A minibinder for a Skermanella cell wall hydrolase

We began with a 78-residue minibinder whose strands lay against an arginine-rich helix of its target, a cell wall hydrolase from Skermanella. Every structure and binding verdict here was computed from a modelled interface, and none was measured.

The target: MTRRRLVPIPSPAASPATRPVQDRPDDGTVDTFARTLWGEARTETLRGIEALAAVVMNRAALEPGVAIADICRRFPCWSADNPERFRLSVVQPSVPAGSGRASSDALLFATCLRIARRAAAGLLDDPTGGATLYHDGGVLPDWAARLAPTAEIGDRLFYAAAEPAGGESGSGVPS

The starting binder: MKEALEQRIREYGFEITKESDDYLQVKGENGEVFIDAYDIWMDWNDEDEIRLEDYDIRNATEEQQLAILDEFLEELAQ

The predicted pose of the binder on its target:
């Protein structure tokens, strides 16, 4: 792969020539969504992140009166029990110019931002078959035992079923 | 501005697979190029390549956006 083939882009002039950057109403919603994807998708696979975004949007569709950001906050990465929860607030999509360091966290979060924007705009095809639940393939939660998965993407199995109480969507196993 | 980007994509001969206001998705043999109101970027068919560039196009002129797009379309044509 040829990361160095892409040249740096000069700062663009401020201009109304490309107006509709704000057609999505809530940058804070996209930000929360992207941080949720980042916190749940530690696999760094593009397909896995897209699948998680589809799950968020499928769950939001079941509850049209609930904001996407509130759906997102039900995911395990936001739990007070998550010792890495504080990292959700500090991750950035780029390292400062001249720092000389590239971070896999920054690259992953930039990818999550782009996927969150697509998903929130309705531009992400759903690869999960309508899934609202998932778990890591190395575990079998009680709620999954009698369900057939609708997709297997990366190391995860996805299911189109009614939400469990409390909106749990990640692994139910403390491993 | 979107019209100019669409024309350039078609001049390269690539298929636009999805479009909406301020959004274009372009497929080639070795990946896809995406344009939204914030960014132009590329995903290779190989899931391992995640790239970040300072490609904030929110305030770019049409000429600047076309120049950025040409770089990605040349990569897509590889």

The binder's Tyr23, Phe34 and Trp41 gathered around target Arg118, while its Asp36 and Asp39 formed salt bridges to the target's Arg114 and Arg117 patch. Binder Lys18 paired with target Asp125. Each variant was built on the best design so far, the parent.

1. We first tried Y23H with E49L. Binder Tyr23 hydrogen-bonded to target Arg118 and lay against it and Leu123; binder Glu49 only grazed target Arg3. My guess from the model was that the pair weakened binding. His23 kept only Leu123, and binder Trp41 also lost Arg118, suggesting that the aromatic cluster had loosened.

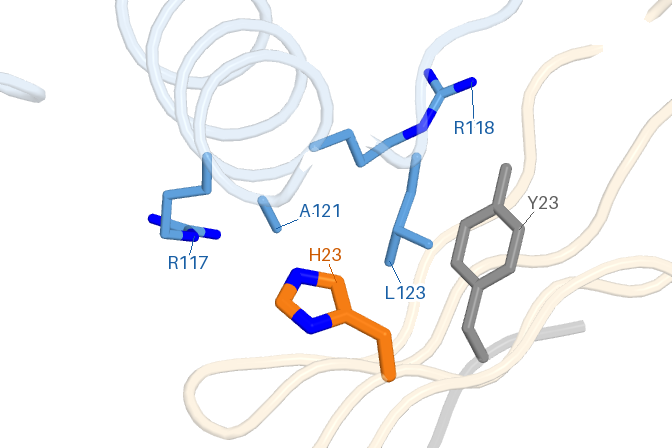
Y23H near target Arg118 and Leu123, with the old side chain gray, the new one orange and target residues blue. Here and below, any dashes link polar atoms that lie close in one sampled model; only those that persist from model to model count as bonds in the text.

2. Next came W44L and I50K. Binder Trp44 had no lasting partner, and Ile50 rested on target Leu107. What these swaps did, basically, was sharply reduce predicted binding. No reliable pose emerged. A charge beside leucine may have been costly, though losing the tryptophan could also have mattered.

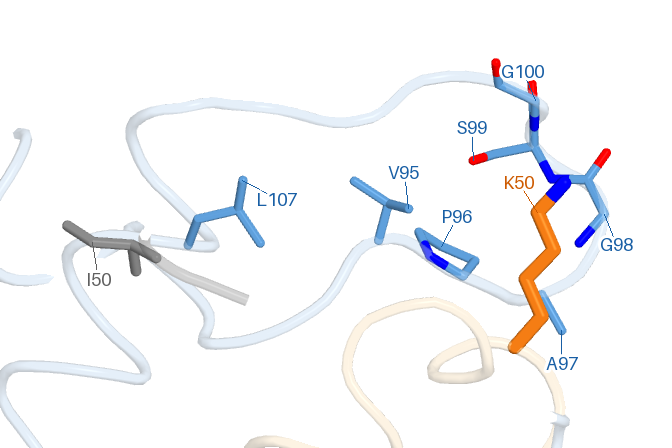
I50K overlaid on the parent's pose, near target Val95 and Leu107.

3. E47R and L52E changed binder Glu47, which touched target Arg47, and binder Leu52, which touched target Leu107. Applied to the parent, they were predicted to favor binding, and both were kept. The new side chains only skimmed the target, but the pose shifted and binder Asp48 gained hydrogen bonds to the backbone of target Leu46 and Arg47. That may have outweighed the salt bridges lost elsewhere.

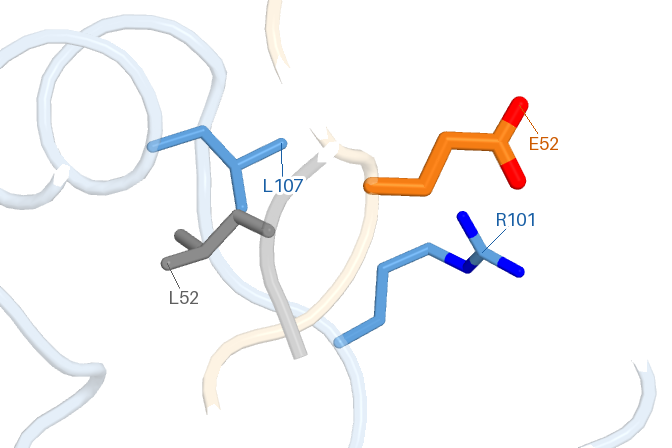
L52E near target Arg101 and Leu107, with the parent overlaid on the variant's pose.

4. D48Q replaced that aspartate, which also nestled against target Thr45, Leu46 and Arg47. The computed verdict on this variant was strongly detrimental. Gln48 touched only Thr45, and the hydrogen bonds were gone. A short carboxylate probably suited those backbone amides better than a longer, neutral side chain.

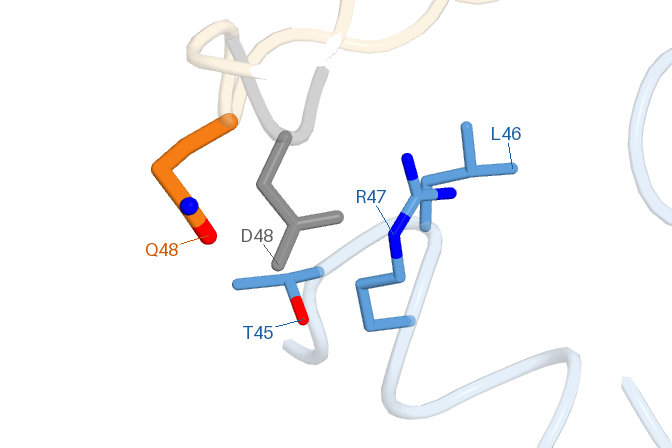
D48Q beside target Thr45, Leu46 and Arg47.

5. We then tried K18V and Y55I. Binder Lys18 bridged to target Asp125 and hydrogen-bonded to the Leu123 backbone; binder Tyr55 lay on target Leu6 and Ile9. My reading of the prediction was that binding weakened greatly. The binder could not be placed with confidence, perhaps because the shorter side chains fell short of those partners.

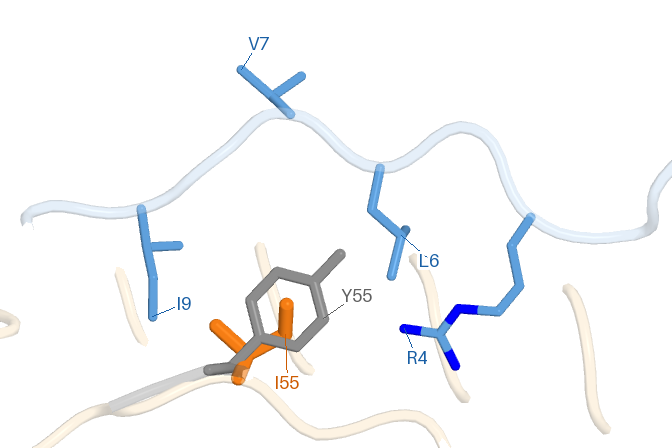
Y55I overlaid on the parent's pose, near target Leu6 and Ile9.

6. F34M and D48A changed binder Phe34, against target Arg118, and Asp48, bonded to the target backbone. What they did, basically, was cut expected binding steeply, leaving the pose uncertain. Alanine has no side-chain hydrogen bonds to offer, which fitted the D48Q result, though the missing ring may have contributed.

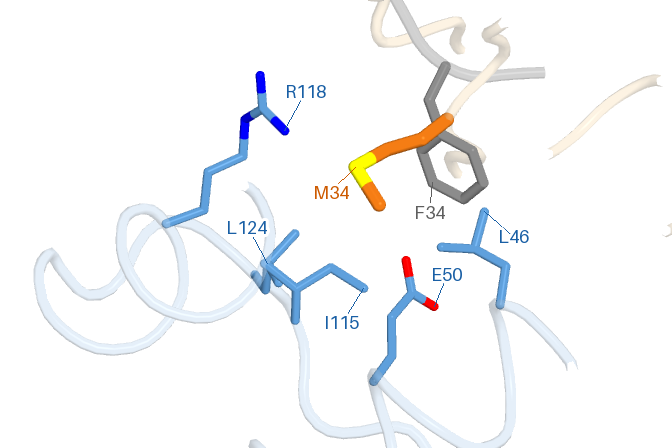
F34M near target Leu46, Ile115 and Arg118.

7. Y23S came with D39W. Binder Tyr23 contacted target Arg118 and Leu123, and binder Asp39 paired with target Arg114. Applied to the parent, the swaps heavily disfavored modelled binding. There was no dependable pose, but serine presumably lacked tyrosine's reach, and tryptophan offered the arginine no opposite charge.

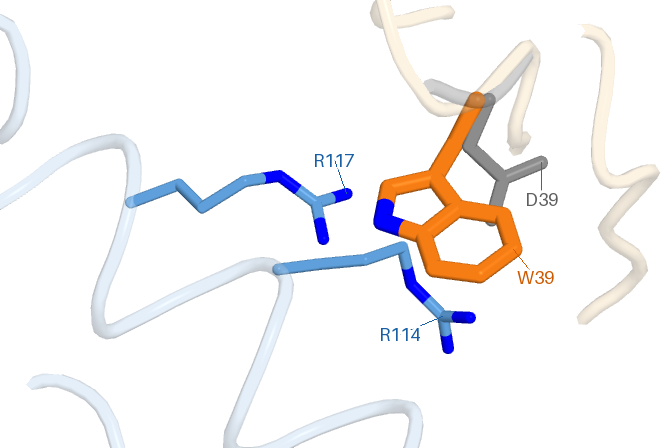
D39W overlaid on the parent's pose, near target Arg114 and Arg117.

8. Y38M and D39G replaced binder Tyr38, which leaned on target Arg24 and Arg117, and again the aspartate facing target Arg114. The predicted verdict was severely detrimental, with no settled pose. Losing the acid was a plausible cause shared with the previous variant, although neither changed it alone.

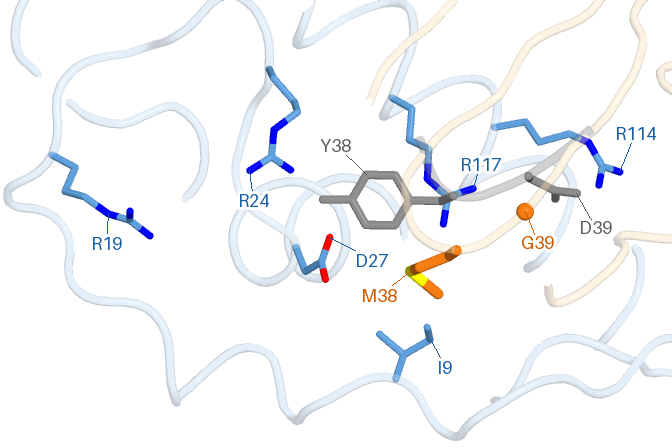
Y38M and D39G near target Arg24, Arg114 and Arg117.

9. S20M and E52M changed two glancing contacts: binder Ser20 with target Leu123, and binder Glu52 with target Arg101 and Leu107. My guess, going by the model, was that they weakened binding. Met20 settled onto Leu123 and Met52 onto Leu107 as the pose shifted, so the added packing did not explain the result.

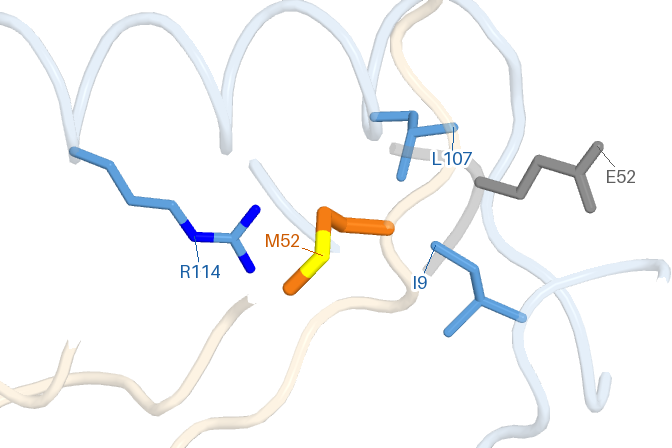
E52M near target Ile9, Leu107 and Arg114, with the parent overlaid on the variant's pose.

10. Next were E53T and Q64E. Binder Glu53 brushed target Arg4, Leu6 and Leu107, and binder Gln64 brushed target Pro10. What the pair did, basically, was boost predicted binding, so both stayed. Neither new residue held a steady contact, but binder Asp39 moved its salt bridge from target Arg114 to Arg117. The binder's Asp54 and Ile50 also reached target Arg114 and Leu46, respectively. The benefit was probably indirect.

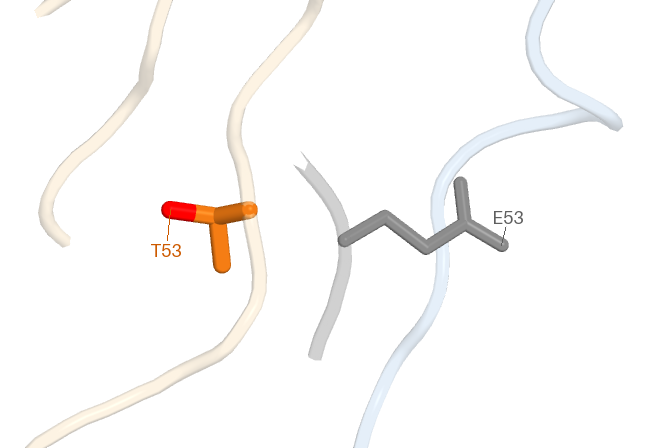
E53T with the parent overlaid on the variant's pose and no target residue near enough to draw.

11. K18L and E75Q changed binder Lys18, still engaging target Leu123 and Asp125, and binder Glu75, resting on target Leu6. Applied to the parent, they strongly disfavored computed binding and left no trustworthy pose. As with valine earlier, leucine could not pair with Asp125, making that salt bridge a likely suspect.

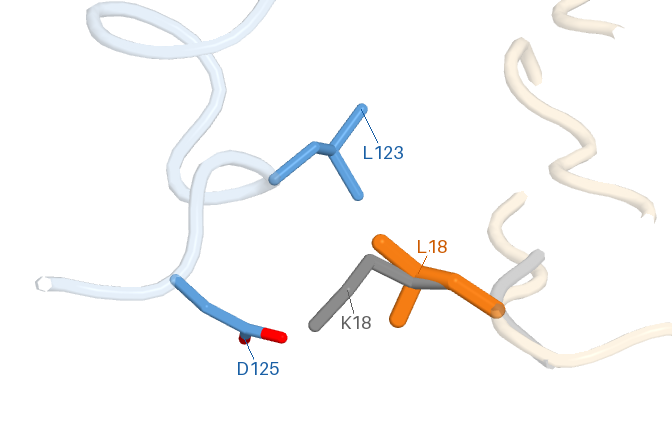
K18L overlaid on the parent's pose, near target Leu123 and Asp125.

12. T61I swapped a binder loop threonine that had no persistent target contact. The modelled verdict was highly detrimental, and the pose was unresolved. The contacts offered no explanation; perhaps threonine helped shape the binder's own loop.

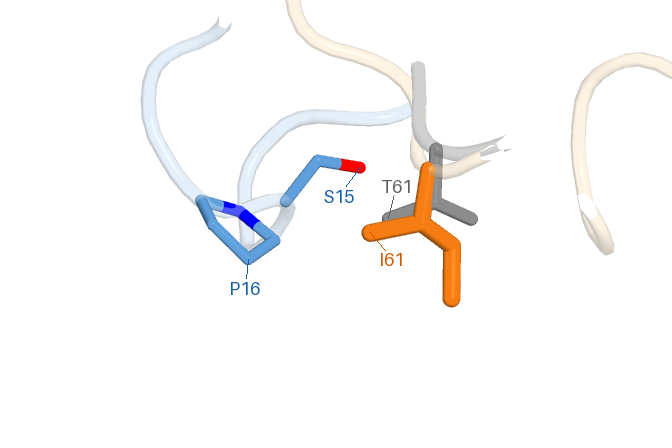
T61I overlaid on the parent's pose, near target Ser15 and Pro16.

13. D43K came with I50P. Binder Asp43 touched target Leu46, close to the like-charged Glu50; binder Ile50 sat among target Leu46, Leu107, Leu108 and Thr111. My guess from the calculation was that binding weakened greatly. In a different pose, Lys43 bridged to target Glu50, while Pro50 touched only target Leu46 and Arg47. Lost hydrophobic packing or a constrained loop may have outweighed the new bridge.

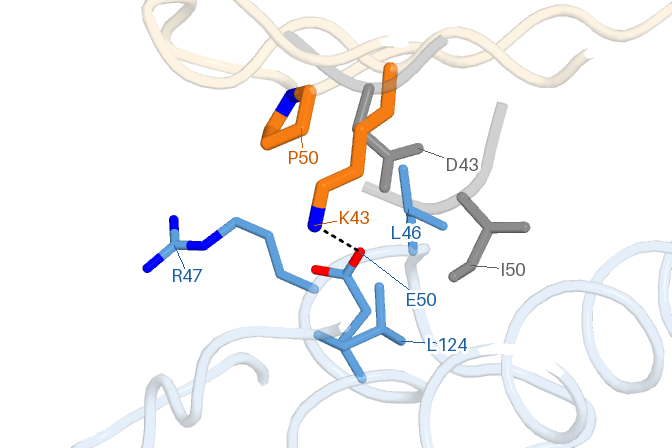
I50P and D43K near target Leu46, Arg47 and Glu50, with the parent overlaid on the variant's pose.

14. D43N changed only that aspartate beside target Leu46 and Glu50. What it did, basically, was improve predicted binding, and it was carried forward. Asn43 still lay against Leu46. A neutral side chain of similar size probably relieved the repulsion from Glu50 while preserving the fit.

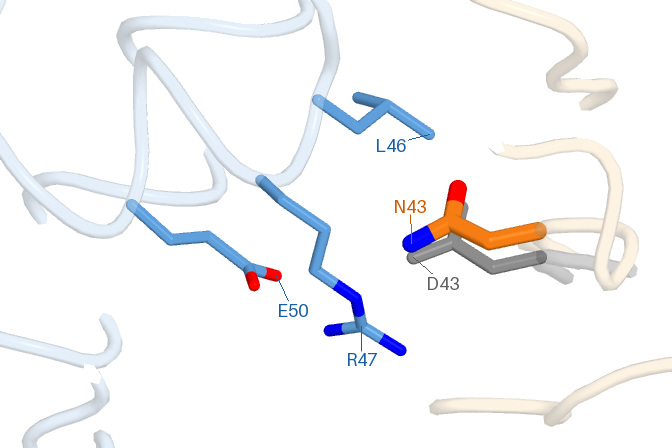
D43N beside target Leu46, Arg47 and Glu50.

15. Y23F and E32R changed binder Tyr23, still hydrogen-bonded to target Arg118, and binder Glu32, which had no regular partner. Applied to the parent, they were predicted to disfavor binding sharply, with no convincing pose. Phenylalanine kept the ring without the hydroxyl, hinting that the hydrogen bond mattered, though the added positive charge could share the blame.

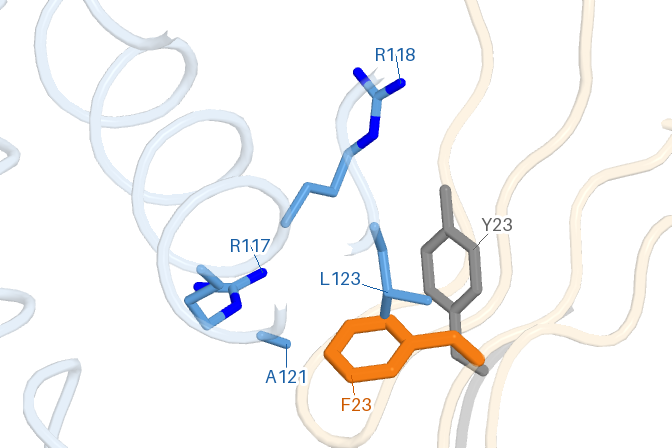
Y23F overlaid on the parent's pose, near target Arg118 and Leu123.

16. D22Y replaced a binder loop aspartate with no stable target contact. The computed verdict was strongly detrimental. The binder could not be placed reliably, and the parent's contacts did not reveal why.

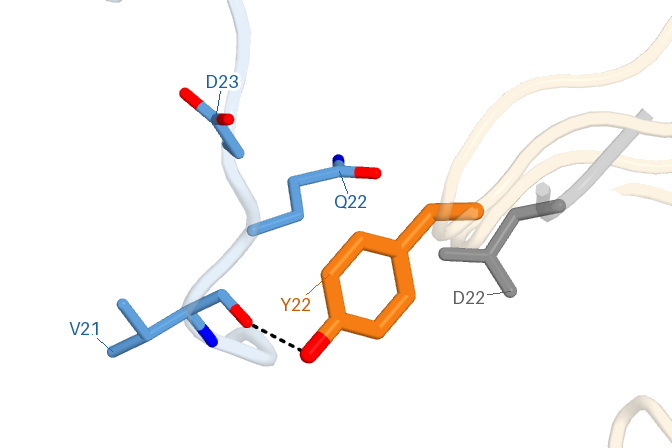
D22Y near target Val21, Gln22 and Asp23.

The best design was therefore variant 14, carrying D43N, E47R, L52E, E53T and Q64E. It was predicted to bind far better than the start, with a confidently modelled interface.

Its sequence: MKEALEQRIREYGFEITKESDDYLQVKGENGEVFIDAYDIWMNWNDRDEIRETDYDIRNATEEEQLAILDEFLEELAQ

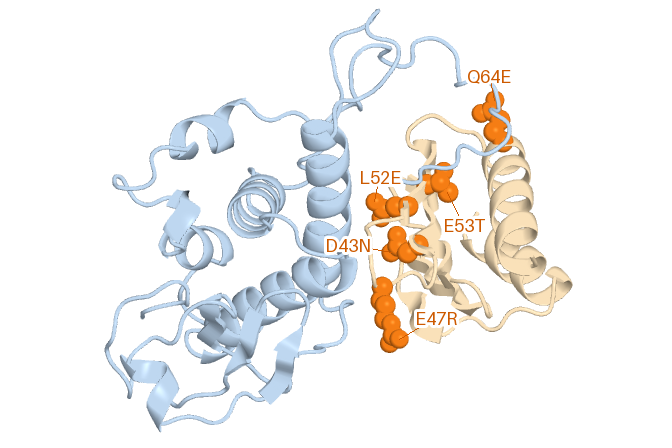
The final complex, with the target pale blue, the binder pale orange and side chains changed from the start as orange spheres.

So what did this target want? The predictions favored binder aromatics at 23, 34 and 41 around target Arg118, particularly tyrosine at 23. They favored acids at 36, 39 and 54 facing target Arg114 and Arg117, and lysine at 18 for target Asp125. Binder Ile50 supplied hydrophobic packing against target Leu46 and Leu108, while the binder's Tyr55, Ile68 and Phe72 covered the target's stretch from Leu6 to Ile9. Most of these preferences rested on contacts or paired swaps.

Single swaps spoke more directly. The predictions preferred neutral asparagine to aspartate at binder position 43, near target Glu50, and aspartate to glutamine at 48, although Asp48 was not among the final contacts. They argued against replacing binder Thr61 or Asp22 with bulkier, more hydrophobic residues, against stripping the charged and aromatic anchors, and against assuming that extra packing alone would help.